Q: Which surface of the target does the binder cover?

A: The target is a helix-turn-helix protein from Chitinophagaceae. The binder, a nanobody, lies along one face of a helix, where hydrophobic and charged side chains mix, and reaches the following loop and a patch near the C-terminus. All structures and binding effects here are computed predictions, not measurements.

Q: The target sequence is: MTYSSLLRKLFLPTLYNMAKQIRNNKLLKGIAAVLKELREAKDVSQEEVYNDTNIHVGRIETAKANPTVSTLSALCKYFDISLSEFYKRVEGL

The starting nanobody is: QLQLVESGGGLVQAGGSMRLSCAASRNVASFLMGWHRQAPGKQRELVAKITRFGAKYADSVKGRFTISRDNTKNTVYLQMNSLKVEDTAVYYCAAKDLFTDESYWGQGTQVTVSS

How do they meet?

A: Numbering runs sequentially along each chain, with no antibody scheme. In the binder's CDR2, Phe53 sits among target Val34, Glu37, Leu38, Ile81 and Arg89, while binder Lys49 and Arg52 pair with acidic side chains. In CDR3, Leu98 and Phe99 lie along the helix, and Asp101 pairs with target Lys36. CDR1 adds Leu32, against target Glu40.

Q: Does the p.Leu98Tyr variant bind less or more avidly than the start?

A: Less avidly, by prediction. Binder Leu98 touches target Ala33 and Glu37, and its backbone hydrogen-bonds to Lys36. Tyrosine keeps all this and also rests on target Lys36 and Glu40, but binder Phe53 loses target Val34, and binder Lys56 loses target Lys42. The larger ring may disturb how CDR2 sits. The start remains the current lead.

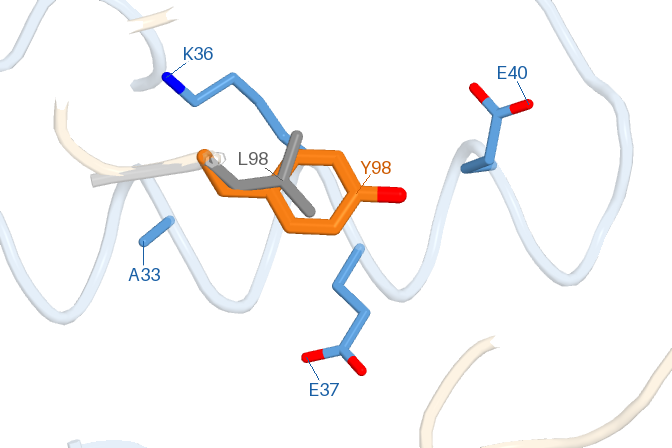
The p.Leu98Tyr replacement, with the old side chain gray, the new one orange, and target Ala33, Lys36, Glu37 and Glu40 blue. The close-ups each come from a single predicted structure, whose polar contacts are dashed; the discussion ignores those that don't recur across predictions.

Q: Characterise the binding outcome of p.Thr51Ile + p.Phe53Tyr.

A: Greatly impaired predicted binding. Binder Thr51 rests on target Glu37, beside the largely hydrophobic patch that holds binder Phe53. The variant has no reliable placement, so its contacts are unknown. Burying tyrosine's hydroxyl could be costly, but this step cannot separate the two replacements.

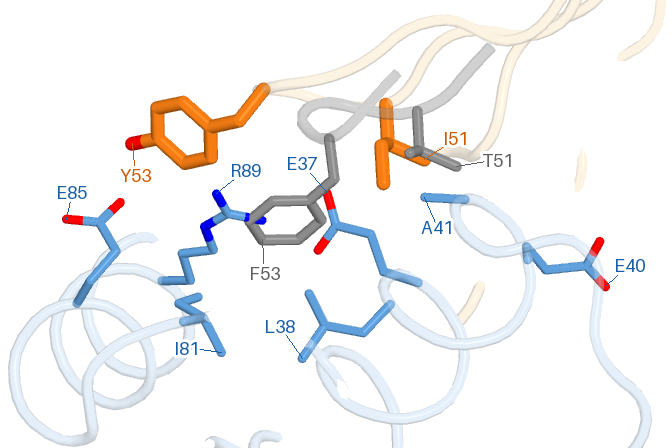
The p.Thr51Ile + p.Phe53Tyr replacements beside target Glu37, Leu38, Ile81 and Arg89.

Q: Should p.Leu32Tyr + p.Phe53Tyr be avoided?

A: Yes, predicted binding drops sharply, and no trustworthy arrangement emerges. A bulky ring replaces the binder leucine that touches target Glu40. Binder Tyr53 is shared with the previous step, which makes it a suspect without isolating it.

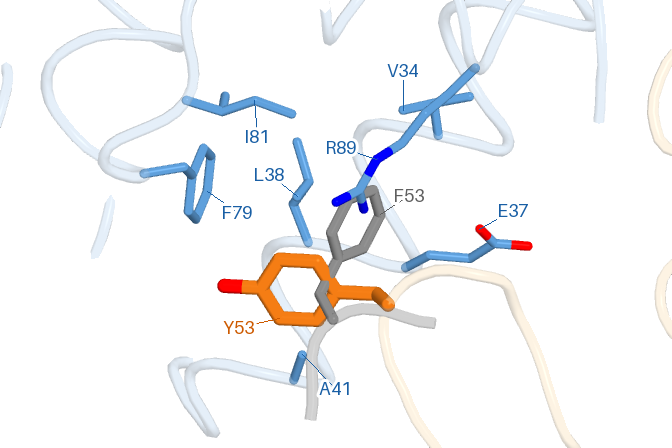
The p.Phe53Tyr replacement among target Val34, Glu37, Leu38, Ile81 and Arg89.

Q: Does p.Phe53Met alone bind less or more avidly than the current lead?

A: Far less avidly in the model, with no dependable binding position. This isolates binder Phe53. Methionine is hydrophobic too, but flexible and without a flat ring, so the patch around target Val34, Leu38 and Ile81 seems to need shape as well as greasiness.

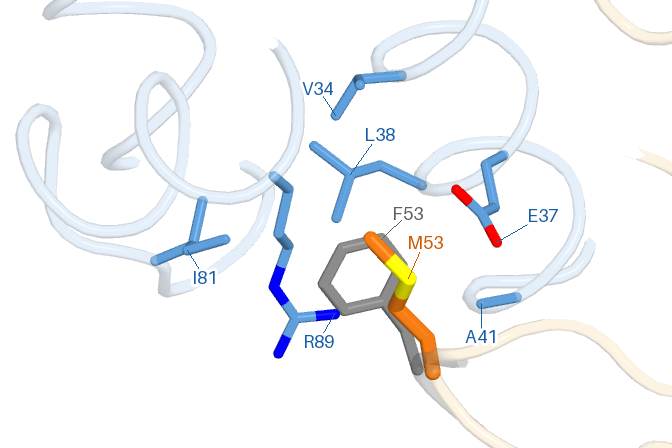
The p.Phe53Met replacement among target Val34, Leu38, Ile81 and Arg89.

Q: What is the binding outcome of p.Arg52Tyr + p.Phe53Tyr + p.Asp101Glu?

A: Severely impaired binding is predicted, and the variant's placement is uncertain. Tyrosine cannot reproduce binder Arg52's salt bridge to target Glu37, while glutamate lengthens the acid facing target Lys36. Either could add to the cost of altering binder Phe53.

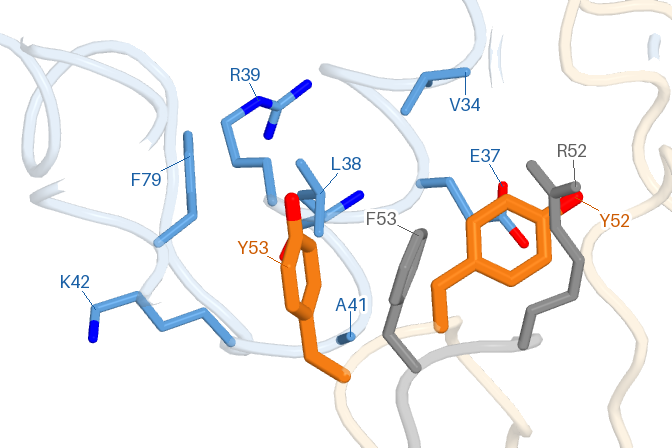
The p.Arg52Tyr + p.Phe53Tyr replacements laid onto the earlier pose, near target Val34, Glu37 and Leu38.

Q: Should p.Lys49Phe + p.Gly54Ile + p.Asp101Leu be avoided?

A: Yes, computed binding falls steeply, leaving no credible pose. Binder Lys49 forms salt bridges with target Glu40 and Asp43, as binder Asp101 does with target Lys36, and hydrophobic side chains cannot supply these. Binder Gly54 only grazes target Ala41, but isoleucine might crowd that spot.

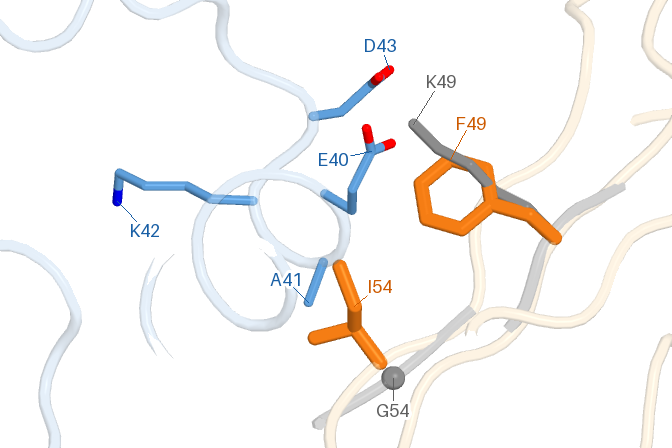
The p.Lys49Phe + p.Gly54Ile replacements laid onto the earlier pose, near target Glu40, Ala41 and Asp43.

Q: Is binding less or more avid with p.Lys49Asn + p.Phe53Asp?

A: Much less avid, as modelled, and the new contacts cannot be assigned. Asparagine removes the positive charge facing target Glu40 and Asp43, while aspartate brings a negative charge to a hydrophobic patch bordered by target Glu37. Both are plausible penalties.

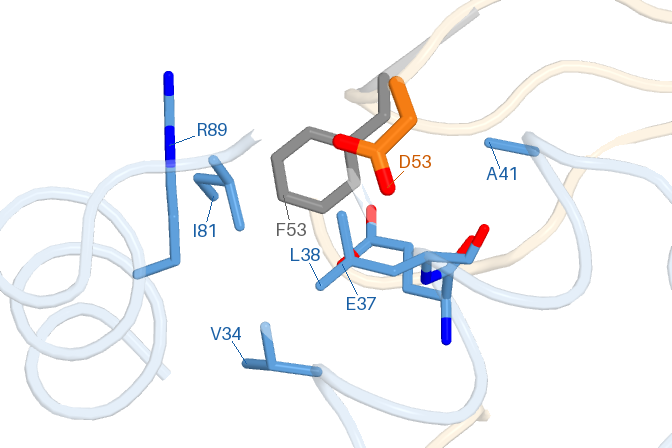
The p.Phe53Asp replacement laid onto the earlier pose, among target Val34, Glu37, Leu38 and Ile81.

Q: Characterise the outcome of p.Lys56Ile.

A: Improved predicted binding. Binder Lys56 lies against target Lys42 and Asp43 without forming a salt bridge, whereas isoleucine meets Ala41 and Asp43. Binder Thr51 also reaches target Ala41, and binder Arg52 gains a hydrogen bond to the backbone of target Arg89. An uncharged side chain may sit more comfortably near target Lys42. This variant becomes the current lead.

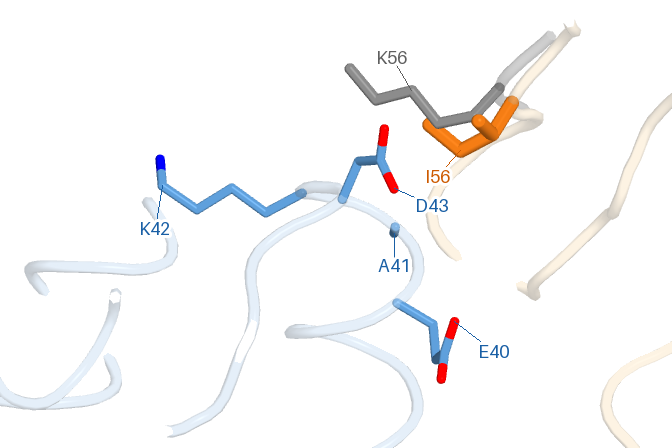
The p.Lys56Ile replacement beside target Glu40, Ala41, Lys42 and Asp43.

Q: Should p.Ile56Asn + p.Phe99Leu be avoided?

A: No, the pair boosts predicted binding, and both carry forward. Binder Asn56 keeps only target Asp43, and binder Leu99 keeps target Lys29 and Ala33 but loses Leu93. Binder Leu98 now leans on target Lys36, while the contacts just gained by binder Thr51 and Arg52 disappear. Polar asparagine may suit the charged loop, but the contacts do not readily explain the gain.

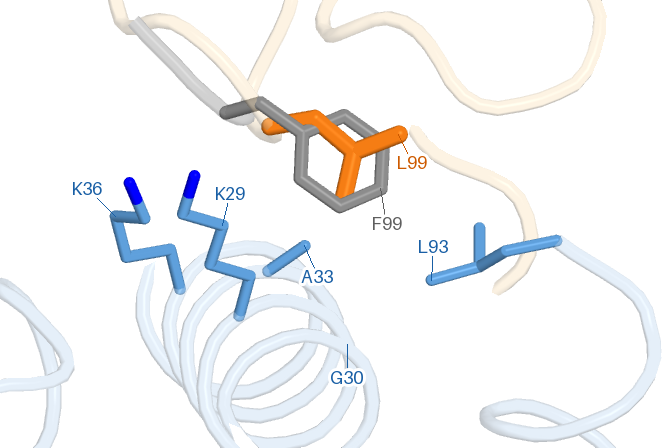
The p.Phe99Leu replacement near target Lys29, Ala33 and Leu93.

Q: Does p.Arg52His + p.Asn56Lys + p.Leu98Tyr bind less or more avidly than the current lead?

A: Far less avidly, by prediction, with no settled placement. The binder gives up the arginine paired with target Glu37, and takes on Lys56 and Tyr98, each less favored in an earlier single comparison. Histidine's own share cannot be read from this step.

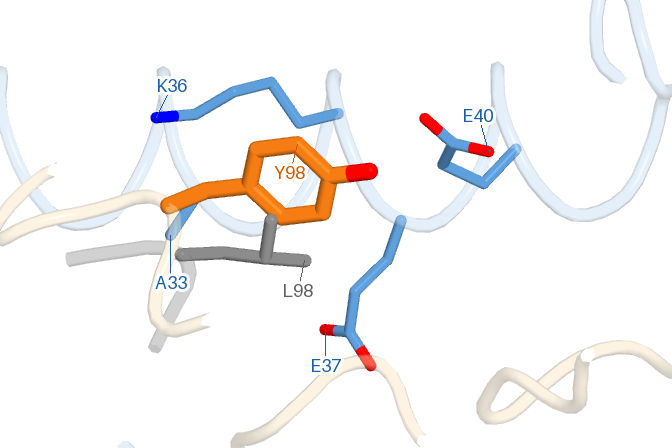
The p.Leu98Tyr replacement laid onto the earlier pose, beside target Ala33, Lys36, Glu37 and Glu40.

Q: How does binding fare with p.Lys49Asn + p.Thr51Tyr + p.Leu98Met?

A: Predicted binding is impaired, and the pose shifts. Binder Asn49 hydrogen-bonds to the backbone of target Ala41, but the lysine's salt bridges are gone. Binder Tyr51 stays on target Glu37, and binder Met98 trades target Ala33 for Glu40. Binder Arg52 loses its backbone hydrogen bond to target Glu37 and its contact with Arg89. Binder Lys96 now pairs with target Glu40, perhaps compensating in part, although binder Asp101 comes close to that same acid.

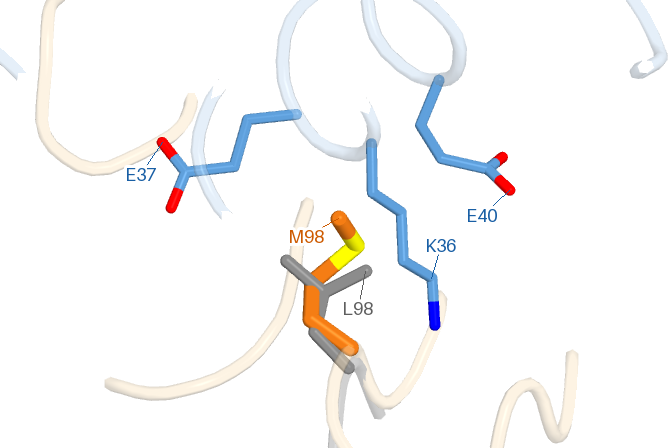
The p.Leu98Met replacement near target Lys36, Glu37 and Glu40, with the old binder laid onto the new pose.

Q: Should p.Asp101Gly be avoided?

A: Yes, modelled binding drops. Binder Asp101 forms a salt bridge with target Lys36, while glycine makes no lasting contact. The lost charge pair is the likely cause, though extra loop flexibility could contribute.

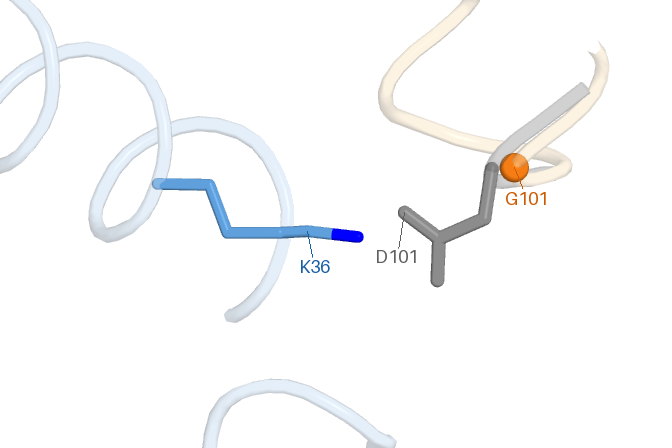
The p.Asp101Gly replacement opposite target Lys36.

Q: Is binding less or more avid with p.Arg52His + p.Leu98Met + p.Leu99Phe?

A: More avid, as computed, and all three enter the current lead. Binder His52 gives up arginine's salt bridge and backbone hydrogen bond to target Glu37, but rests on Arg89 without the clash of like charges. Binder Met98 keeps leucine's contacts, the restored Phe99 regains target Leu93, and the backbone of binder Ala29 hydrogen-bonds to target Arg89. No single replacement can take the credit.

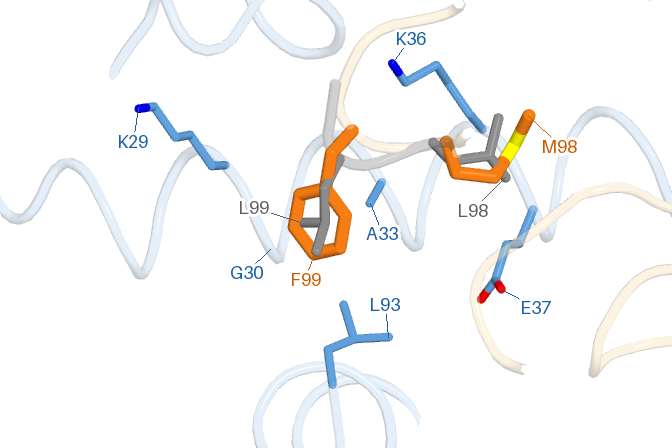
The p.Leu98Met + p.Leu99Phe replacements along target Lys29, Ala33, Lys36, Glu37 and Leu93.

Q: Characterise the outcome of p.Ser30Thr + p.His52Arg.

A: Essentially unchanged predicted binding, so the current lead stays. Binder position 30 only brushes the target with either side chain. Binder Arg52 recovers the salt bridge to target Glu37, and binder Phe99 exchanges target Leu93 for Gly30. Meanwhile, binder Ala29 loses its hydrogen bond and Phe53 loses target Ile81. Gains and losses may cancel.

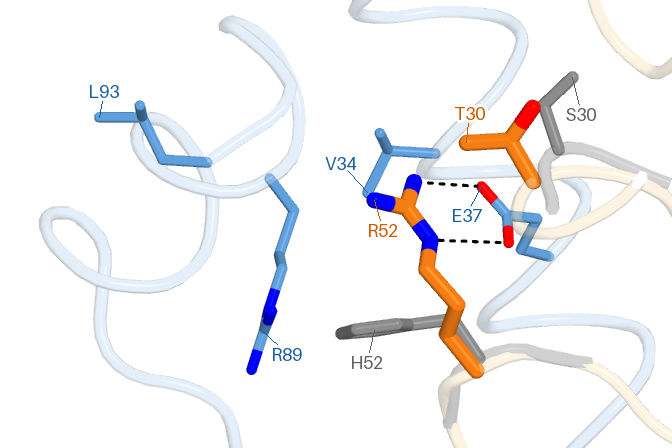
The p.Ser30Thr + p.His52Arg replacements near target Val34, Glu37, Arg89 and Leu93.

Q: Should p.Leu32Phe + p.Gly54Val + p.Asp101Glu be avoided?

A: Yes, expected binding drops heavily, and the variant cannot be placed reliably. All three binder residues grow, opposite target Glu40, Ala41 and Lys36 respectively. Crowding is possible, as is strain in CDR2, since valine tolerates fewer backbone shapes than glycine.

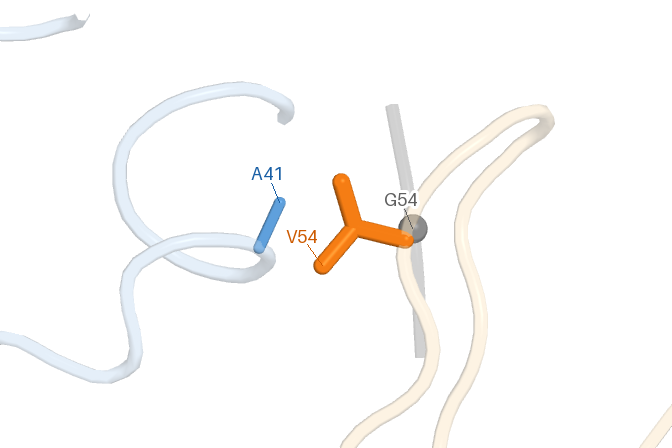
The p.Gly54Val replacement laid onto the earlier pose, beside target Ala41.

Q: Does p.Ser30Gly + p.Leu32Asn + p.Phe53Val bind less or more avidly than the current lead?

A: Far less avidly in the prediction, with no convincing arrangement. Valine is probably too short to span the patch that binder Phe53 covers. The binder also loses the leucine against target Glu40 and may gain flexibility in CDR1, so the cause could be shared.

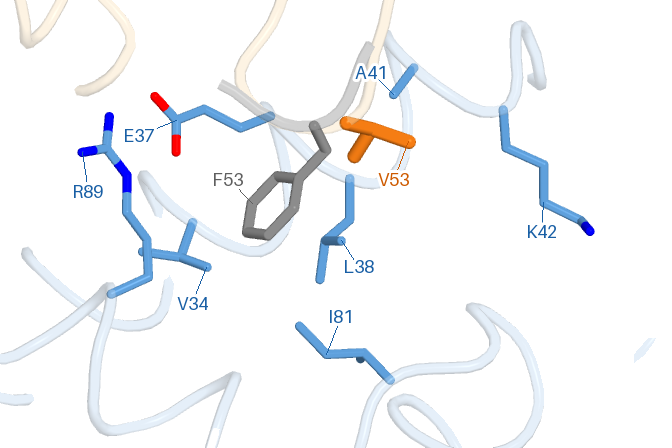
The p.Phe53Val replacement laid onto the earlier pose, among target Val34, Leu38, Ile81 and Arg89.

Q: What is the binding outcome of p.Lys49His?

A: Greatly impaired predicted binding. Binder Lys49 pairs with both target Glu40 and Asp43, whereas histidine merely rests against Glu40. Histidine is shorter and mostly uncharged at neutral pH, so this single replacement suggests that the acidic pair needs a positive charge with reach.

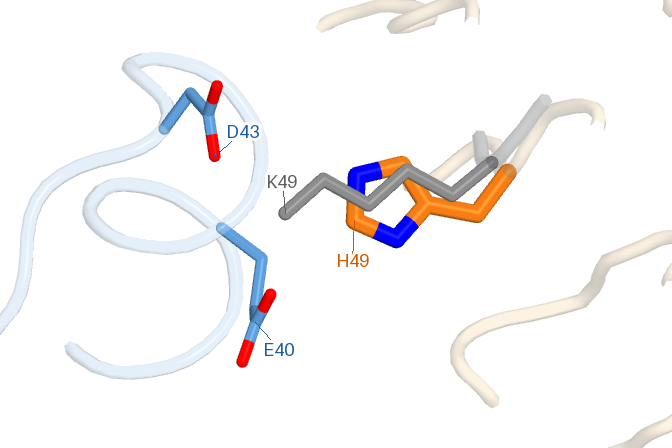
The p.Lys49His replacement facing target Glu40 and Asp43.

Q: Should p.Leu32Ile + p.Lys49Ala + p.Asp101Ser be avoided?

A: Yes, computed binding falls a long way, and the pose is unresolved. The binder loses its charged partners for target Glu40, Asp43 and Lys36 together, which fits the single replacements at binder positions 49 and 101. Isoleucine's own effect is unknown.

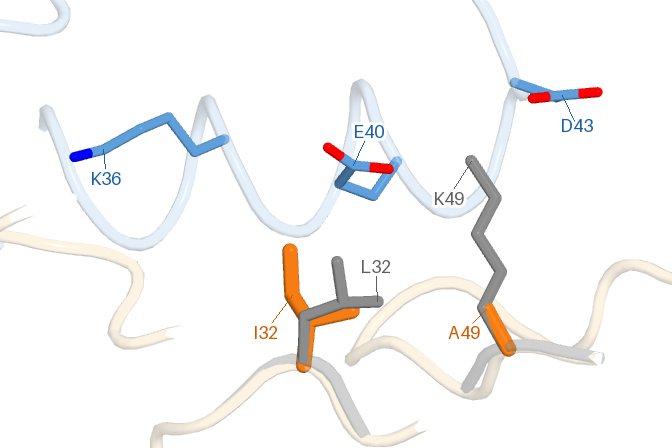
The p.Leu32Ile + p.Lys49Ala replacements laid onto the earlier pose, near target Lys36, Glu40 and Asp43.

Q: Which variant ranks highest overall?

A: The one differing from the start by p.Arg52His + p.Lys56Asn + p.Leu98Met, which is predicted to bind far better than the starting nanobody. Its sequence is: QLQLVESGGGLVQAGGSMRLSCAASRNVASFLMGWHRQAPGKQRELVAKITHFGANYADSVKGRFTISRDNTKNTVYLQMNSLKVEDTAVYYCAAKDMFTDESYWGQGTQVTVSS

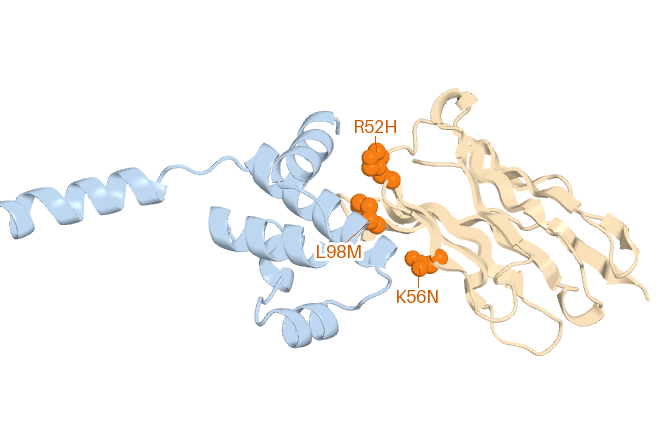
The whole final complex, with the target pale blue, the binder pale orange, and side chains that differ from the start as orange spheres.

Q: What does this target want from a binder?

A: The predictions favor an aromatic anchor supported by complementary charges. Binder Phe53 covers the patch around target Val34, Leu38 and Ile81, binder Lys49 pairs with target Glu40 and Asp43, and binder Asp101 pairs with target Lys36. A single replacement supports the importance of each, with the largest losses at binder positions 49 and 53.

Other binder positions allow more choice. Position 56 does better with uncharged isoleucine or asparagine than with lysine. Well-ranked variants carry histidine or arginine at 52, methionine or leucine at 98, and phenylalanine or leucine at 99, the last two positions laying hydrophobic side chains along the target helix.

The predictions disfavor replacing binder Phe53, removing the charge at 49 or 101, and placing tyrosine at 98. They also lean toward keeping binder Leu32, Thr51 and Gly54, though more tentatively, because these change only alongside other replacements.